Antibody design against a ferredoxin subunit

A glutamate on a loop marked the site, offering a negative charge beside a stretch of nonpolar strand residues. The target was the ferredoxin subunit of bacterial methanesulfonate monooxygenase, and the binder was an antibody Fv.

Target sequence: MSWTYLCDAADVAPNSLKLVDANDIRVVVANYGSGFRAIPPICPHMEEPLDESGVIANCVLTCTKHLWAWNLISLELLGETEKPLKTYELKEEDGKLLAFIAEELTYDFEEEDDMDDDFFSKS

Starting binder: VH: QVQLVQSGAEVKKPGASVKVSCKASGYTYSKSFIHWVRQAPGQGLEWMGYIRADSGKPKYNEKFKGKATMTSDTSASTAYMELSSLRSDDTAVYYCARPYKKSIYFDYWGQGTTVTVSS VL: DIVMTQSPSTLSASVGDRVTITCKASQSVFNILAWYQQKPGKAPKLLISDASSLVSGVPSRFSGSGSGTEFTLTISSLQPDDFATYFCQQLLFFQRTFGQGTKLEIK

In silico complex, binder last:
């Protein structure tokens, strides 16, 4: 476990997310304008890749598939969100972003039953 | 096929309350959100809030907190919206709506329930 | 609160015309925007999701474009069935705000 280089701070535009590979651990770097977060690459609701489905506005990360959202300053759960966002401890040194990675952060998911979203038509 | 069937039109006096129903069929109701949208005569659409069918927990647009109460009866596959302390400016068509599958967009709408508040 | 502004409020056009309806958001909604059609006495009908994705069963003469704060609904060759009121809706922010509507009338 150690401080691991993620990317340069300049490589992540304000209000954007970047997927990086940190020693075989995938991490998403979020720039919310006034700061950065290092987070697991998928939404805690479902296995949605946050670098694709995530958007940042007003310091809030929203996963656009089901609108789960977190304030990136306070980590408060917003709207219909039911699980907290896990984060890696992050620091910036000489324009480089580093995360303290003791272990890969993951979420537990229940597999969604596709039959729950289907309906049957006889016509 | 997915259907949302709403209760019939209502005429009420100011100060009364009204409860509109939205009965779902053709899909698994308990895994859905039912949204409510109002349209005053000659006006646009206003999102009022939703209820989670499984938990019975509602979320309201701030404009309608205290006016609307949303509930769910999972055994009947029916969502309800009660409007209290009716005023003439509560006169509108009230729709229920829901997303298709895992979408957030409103693919399915009830036929609307006209609520008229007059003295 | 986010404001969604449609233009024009009323549009007169003839069968066969290409028409364009604009929706502006007071702040970015990315591509999380829907378009609806509503005929008198009827519930709205979803036409476009994710700003540009045509809903199954909607005629291909309808298309959506845009992202961020400006969005356009286009009807490439207007048909008699297309005279209706059109609404945009943002769904990124909790208010799920609709635009005020654009009434498309026969010229």
């Amino acid at each position: 476990m150690s401080w691991t280089y993620l990317c340069d701070a300049a490589d992540v535009a304000p209000n954007s997310l970047k997927l990086v590979d940190a020693n075989d651990i995938r991490v998403v770097v979020a720039n919310y304008g006034s700061g950065f977060r290092a987070i697991p690459p998928i939404c805690p609701h479902m296995e949605e890749p946050l670098d694709e489905s995530g958007v940042i506005a007003n310091c809030v990360l929203t996963c656009t598939k089901h609108l789960w959202a977190w304030n990136l300053i306070s980590l408060e759960l917003l709207g219909e969100t039911e699980k907290p966002l896990k984060t890696y401890e992050l620091k910036e040194e000489d324009g480089k972003l580093l995360a303290f990675i003791a272990e890969e952060l993951t979420y537990d998911f229940e597999e969604e039953d596709d039959m729950d979203d289907d309906f049957f038509s006889k016509s | 096929q997915v259907q949302l069937v709403q209760s019939g039109a209502e005429v009420k006096k100011p100060g009364a309350s009204v409860k509109v129903s939205c009965k779902a069929s053709g899909y698994t109701y308990s895994k859905s959100f039912i949204h409510w949208v109002r349209q005053a005569p000659g006006q646009g659409l206003e999102w009022m809030g939703y209820i989670r069918a499984d938990s019975g927990k509602p979320k309201y647009n701030e404009k309608f907190k205290g006016k609307a109460t949303m509930t769910s009866d999972t055994s009947a596959s029916t969502a309800y919206m009660e409007l209290s302390s009716l005023r003439s400016d509560d006169t509108a068509v009230y729709y229920c709506a829901r997303p298709y599958k895992k979408s957030i967009y409103f693919d399915y709408w009830g036929q609307g329930t006209t609520v008229t508040v007059s003295s | 609160d986010i404001v969604m502004t449609q233009s024009p409020s009323t549009l007169s056009a003839s069968v066969g015309d290409r028409v364009t309806i604009t929706c502006k958001a007071s702040q970015s909604v990315f591509n999380i925007l829907a378009w609806y059609q509503q005929k008198p006495g009827k519930a709205p009908k979803l036409l476009i999701s994710d700003a540009s994705s045509l809903v199954s069963g909607v005629p291909s003469r309808f298309s959506g474009s845009g992202s961020g704060t400006e969005f356009t609904l286009t009807i490439s060759s207007l048909q008699p069935d297309d005279f209706a009121t059109y609404f945009c809706q943002q769904l990124l922010f909790f208010q799920r705000t609709f635009g005020q509507g654009t009434k498309l009338e026969i010229k």

All structures and binding effects were computed, and none was tested by experiment. Binder residues carry H: (heavy) or L: (light) and are numbered sequentially along each chain, while unprefixed residues, such as H66 and L67, are the target's.

Initially the glutamate, E80, formed a salt bridge with L:R96 and lay against H:F33 and H:Y50. Each design was built on the best so far, called the template.

1. When P was swapped to R at position H:99, predicted binding was about unchanged. This CDR-H3 proline had no steady contact, whereas arginine formed a salt bridge with E80 and a hydrogen bond to the H66 backbone. The pose shifted, and H:K102 paired with D114. The cost of desolvating charges or loosening the loop may have offset these bonds. The template stayed.

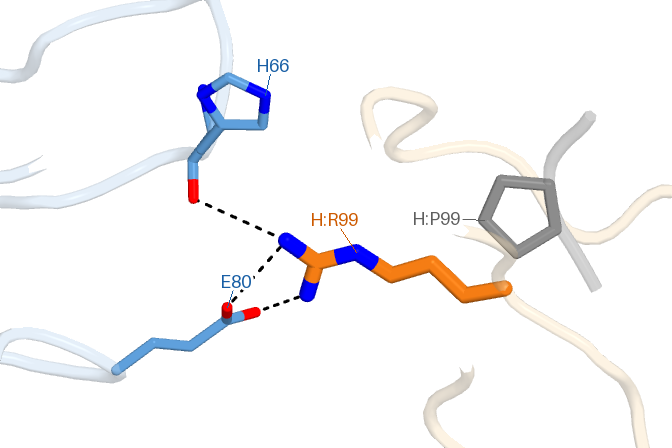
P to R at H:99, with the old side chain gray, the new one orange, and target residues H66 and E80 blue. These views use one predicted model apiece and draw its polar contacts as dashes; the discussion ignores those that don't recur across predictions.

2. Next came I to E at position H:104 and L to V at position L:91. Predicted affinity worsened sharply, and both were dropped. The isoleucine had rested on L67, which the leucine grazed, and the variant could not be placed reliably. A charge beside a nonpolar residue was a plausible cause, though the swaps were not separated.

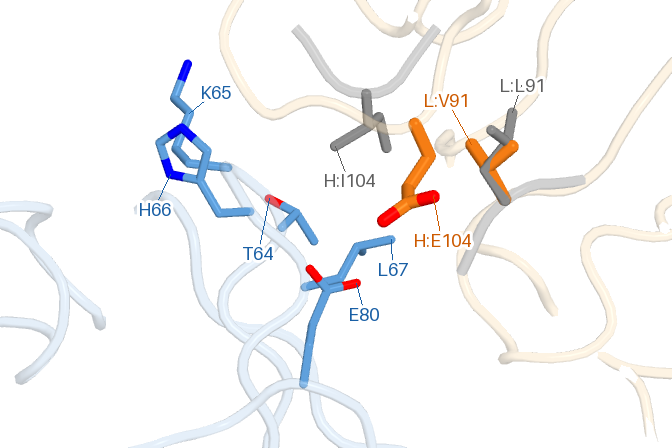
I to E at H:104 and L to V at L:91, overlaid on the earlier pose near T64, H66 and L67.

3. Y to K at position H:50 with F to V at position L:30 meant a large loss in modeled binding. The rings had covered E80 and V55 respectively, and no dependable pose remained. Lysine might seem a natural partner for glutamate, but neither replacement offered a broad, flat surface. The template was kept.

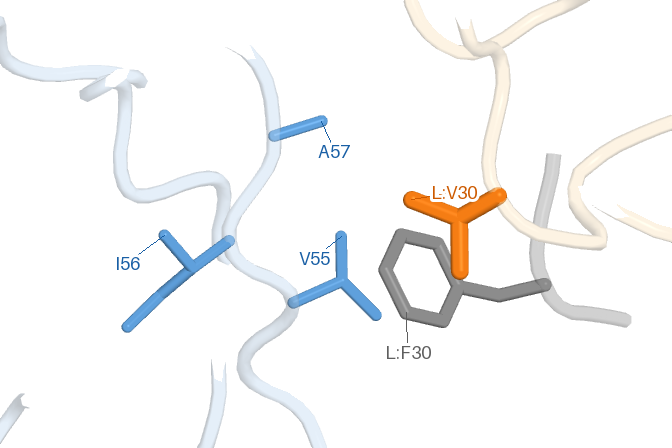
F to V at L:30, beside V55, I56 and A57.

4. With F to H at position H:33 and F to I at position L:30, the computed verdict was severe impairment, so neither was retained. The phenylalanines had met E80 and V55. Histidine is more polar and isoleucine branches near the backbone, but without a trustworthy pose neither could be singled out.

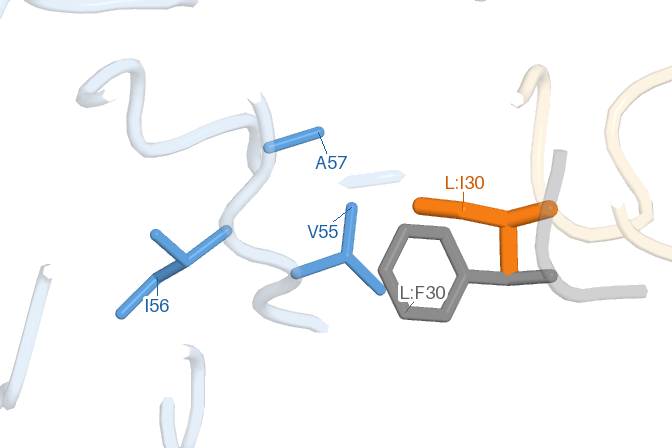
F to I at L:30, beside V55, I56 and A57.

5. This design carried F to Y at position H:33. Predicted affinity improved, and it became the template. The CDR-H1 ring gave up its packing on E80 and just brushed E82, while L:F30 gained A57 and L:L92 lost V55. A hydroxyl may have suited the acidic loop, although these contacts did not clearly explain the gain.

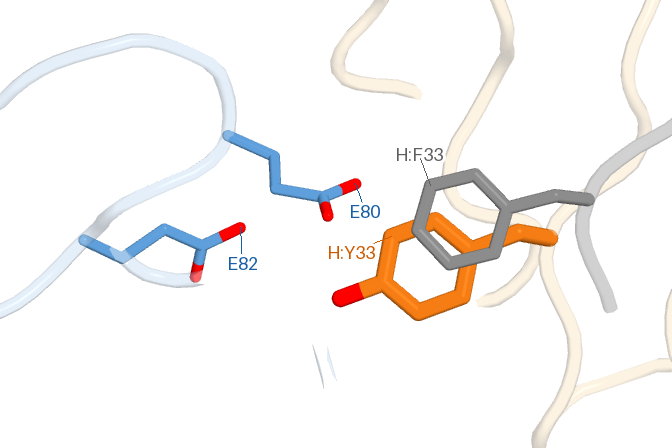
F to Y at H:33, with E80 and E82.

6. The modeled consequence of Y to A at position H:50 and F to Y at position L:30 was a large loss. Alanine removed a ring from E80, and tyrosine added a polar group where phenylalanine had met the nonpolar V55 and A57. Either could have hurt. No convincing pose emerged, and the template stood.

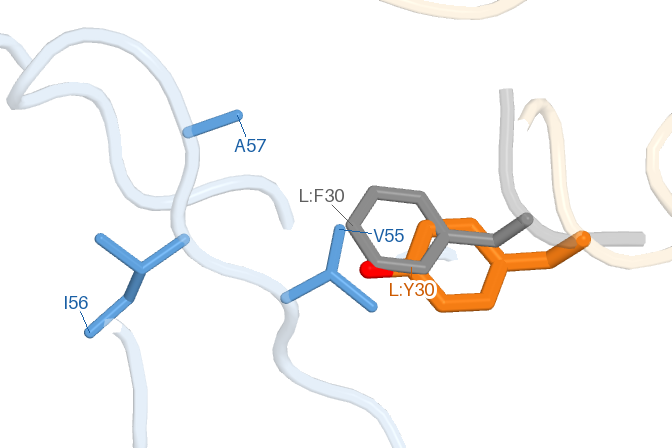
F to Y at L:30, beside V55, I56 and A57.

7. When K to S at position H:102 and I to A at position H:104 were introduced, predicted binding improved, and both entered the template. Lysine had lain against D114, whereas serine skimmed H66. Isoleucine had touched H66 and L67, and alanine kept only L67. In the shifted pose, L:I32 and L:L91 settled onto L67 and H:Y33 hydrogen-bonded to E82. Smaller CDR-H3 side chains perhaps allowed a better seating, outweighing the lost links from H:R52 to E82, H:K59 to G79 and L:L92 to T62.

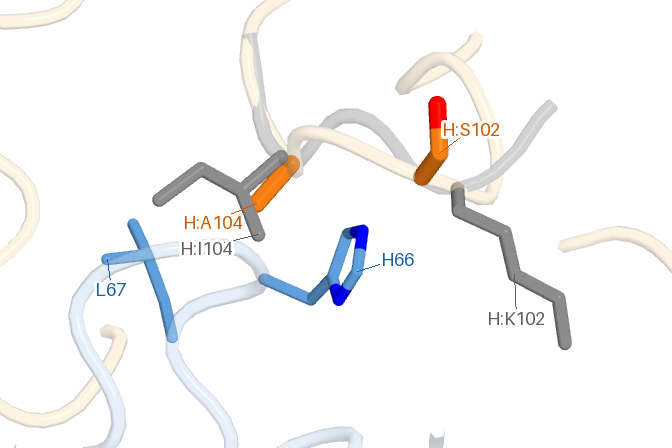
K to S at H:102 and I to A at H:104, near H66 and L67, with the old binder overlaid on the new pose.

8. Next were K to R at position H:101 and F to G at position L:93. Expected affinity fell steeply, and the pair was discarded. Unlike the lysine, arginine engaged the target, pairing with D116 and touching D117. Phenylalanine had covered A57, N58 and V60, but glycine only grazed T62 and A69. As the binder moved, H:H35 bonded to E80, while L:F94 lost L67, W68 and E80. The new polar bonds apparently could not replace the aromatic packing.

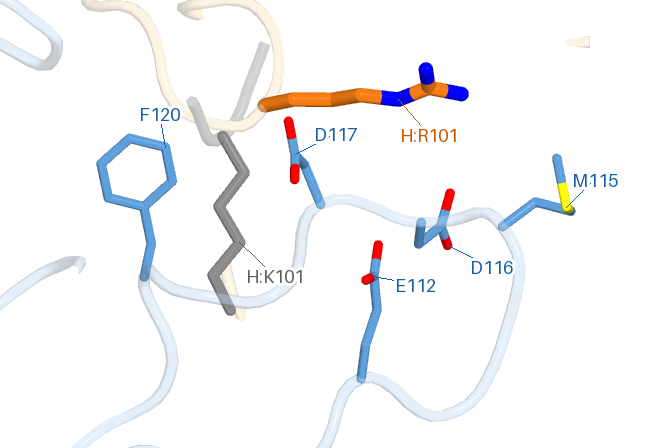
K to R at H:101, with M115, D116 and D117.

9. L to A at position L:91 brought a large predicted loss and was not kept. This CDR-L3 leucine had packed against L67, and with alanine the complex had no reliable arrangement. A methyl group was probably too short to preserve that hydrophobic contact.

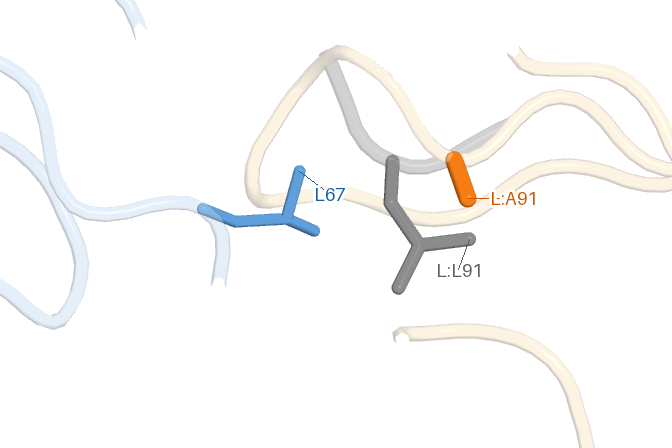
L to A at L:91, beside L67.

10. With K to R at position H:101 alone, the computed verdict was little change, and the template stayed. Neither side chain held a steady contact, though the pose shifted. By inference, the damage in design 8 came mainly from the glycine at L:93.

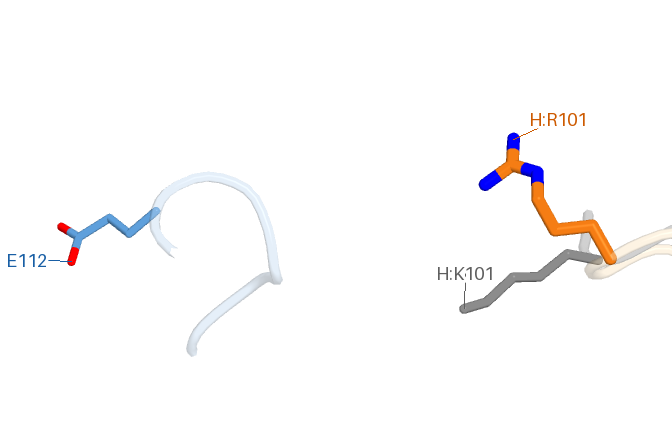
K to R at H:101, with E112.

11. This design carried L to F at position L:91. Predicted affinity worsened greatly, so leucine remained. The ring still met L67, but the pose moved and L:F94 picked up A69. The contacts alone did not explain the loss. Taken with the alanine result, it suggested a space suited to leucine's size and shape.

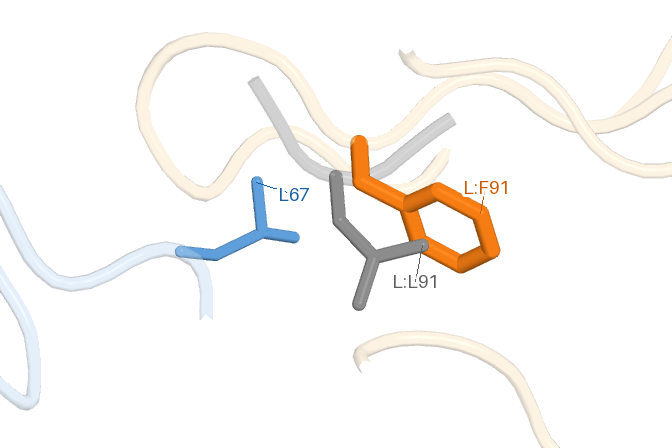
L to F at L:91, beside L67.

12. F to Y at position L:93 with R to Q at position L:96 meant a heavy loss in modeled binding, and both were dropped. Tyrosine added a hydroxyl to the ring that had covered A57, N58 and V60, while neutral glutamine could not preserve the salt bridge to E80. No credible pose remained to show which mattered more.

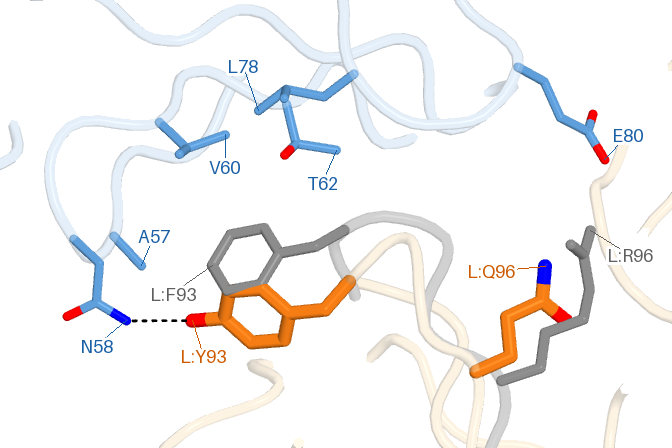
F to Y at L:93 and R to Q at L:96, with A57, N58, V60 and E80.

13. When S to D at position H:103 and F to L at position L:30 were introduced, predicted binding was badly impaired. Serine had lightly touched H66, and phenylalanine had lain over V55 and A57. The variant's placement was uncertain. Added negative charge near an acidic target, or the missing ring, may have been responsible. The template stood.

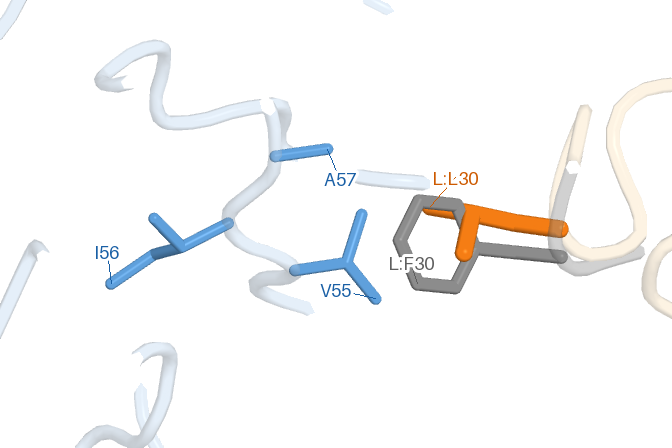
F to L at L:30, overlaid on the earlier pose beside V55, I56 and A57.

14. Then came Y to S at position H:100 and L to V at position L:91. Computed affinity dropped sharply, and neither was kept. Tyrosine had grazed D118, whereas serine grazed H66, and valine still reached L67. The shifted pose linked H:R52 to E82 and the H:K101 backbone to H66, but L:I32 and L:F94 left L67, and L:F93 left N58. Polar gains again seemed a poor trade for light-chain packing.

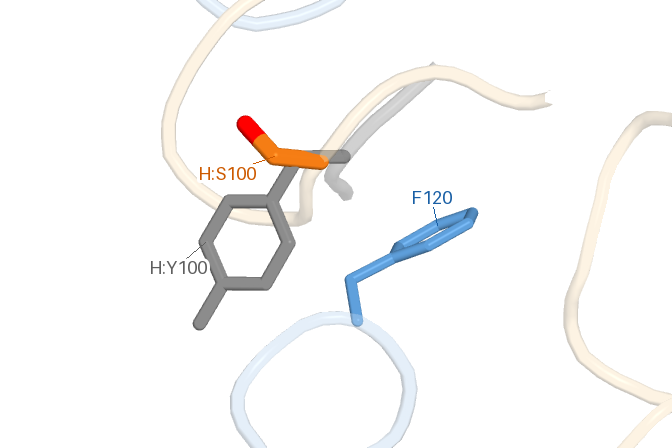
Y to S at H:100, near F120, with the old binder overlaid on the new pose.

15. The predicted consequence of S to M at position H:103 and F to S at position L:93 was a large loss, leaving the template unchanged. Methionine added bulk where serine had skimmed H66, and the ring over A57, N58 and V60 was gone. No dependable pose was found. This agreed with a need for L:F93, although methionine may have contributed.

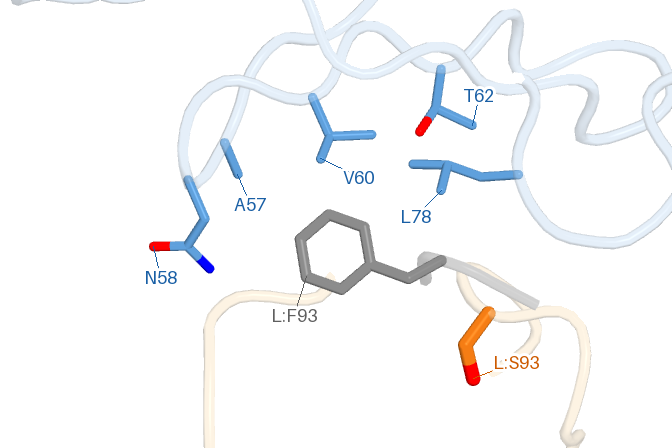
F to S at L:93, with A57, N58 and V60.

16. With S to H at position H:32 and Y to F at position H:50, the computed verdict was improvement, and both joined the template. Histidine reached D118, where serine had held no steady contact. Phenylalanine kept the packing on E80 and extended it to G79. H:H35 also hydrogen-bonded to E80, and H:R52 regained its salt bridge with E82. A closer fit around the acidic residues was a likely reason, with neither swap tested alone.

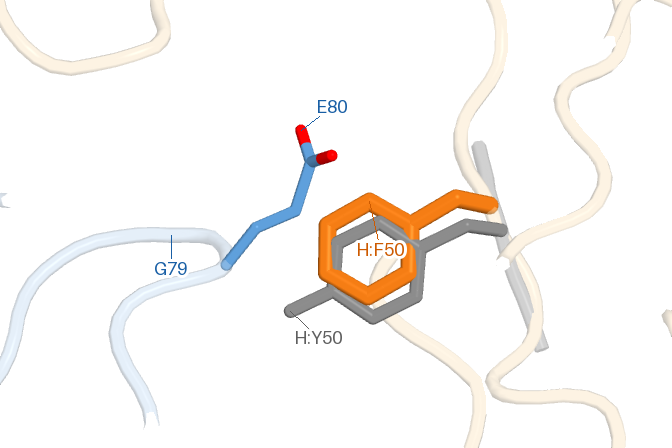
Y to F at H:50, with G79 and E80.

Design 16 was the best overall, predicted to bind far better than the start, with moderate confidence in its interface. It carried the new residues H:H32, H:Y33, H:F50, H:S102 and H:A104.

Final binder: VH: QVQLVQSGAEVKKPGASVKVSCKASGYTYSKHYIHWVRQAPGQGLEWMGFIRADSGKPKYNEKFKGKATMTSDTSASTAYMELSSLRSDDTAVYYCARPYKSSAYFDYWGQGTTVTVSS VL: DIVMTQSPSTLSASVGDRVTITCKASQSVFNILAWYQQKPGKAPKLLISDASSLVSGVPSRFSGSGSGTEFTLTISSLQPDDFATYFCQQLLFFQRTFGQGTKLEIK

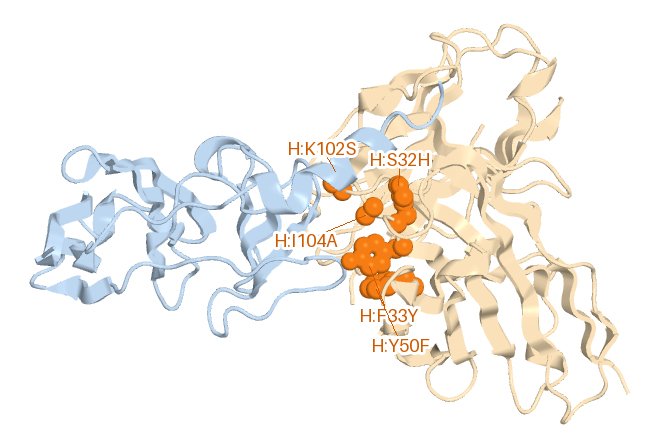
The final complex, with the target pale blue, the binder pale orange, and side chains that differ from the start as orange spheres.

The predictions favored nonpolar light-chain packing on the target's strands: leucine at L:91 against L67, supported by L:I32 and L:F94, and phenylalanine at L:93 over A57 and V60. They also favored keeping L:F30 on V55 and A57, although it was only ever replaced alongside another swap.

Around the acidic loop, they favored rings and polar partners: tyrosine at H:33, an aromatic residue at H:50, H:H35 and L:R96 facing E80, and H:R52 facing E82. Small side chains at H:102 and H:104 did well as a pair, and histidine at H:32 extended the contact with D118.

The models argued against shrinking or enlarging L:L91 and against stripping rings from the interface. Less certainly, they disfavored acidic residues at H:103 or H:104 and a neutral residue at L:96. Extra salt bridges were not enough to improve predicted binding when light-chain packing was lost.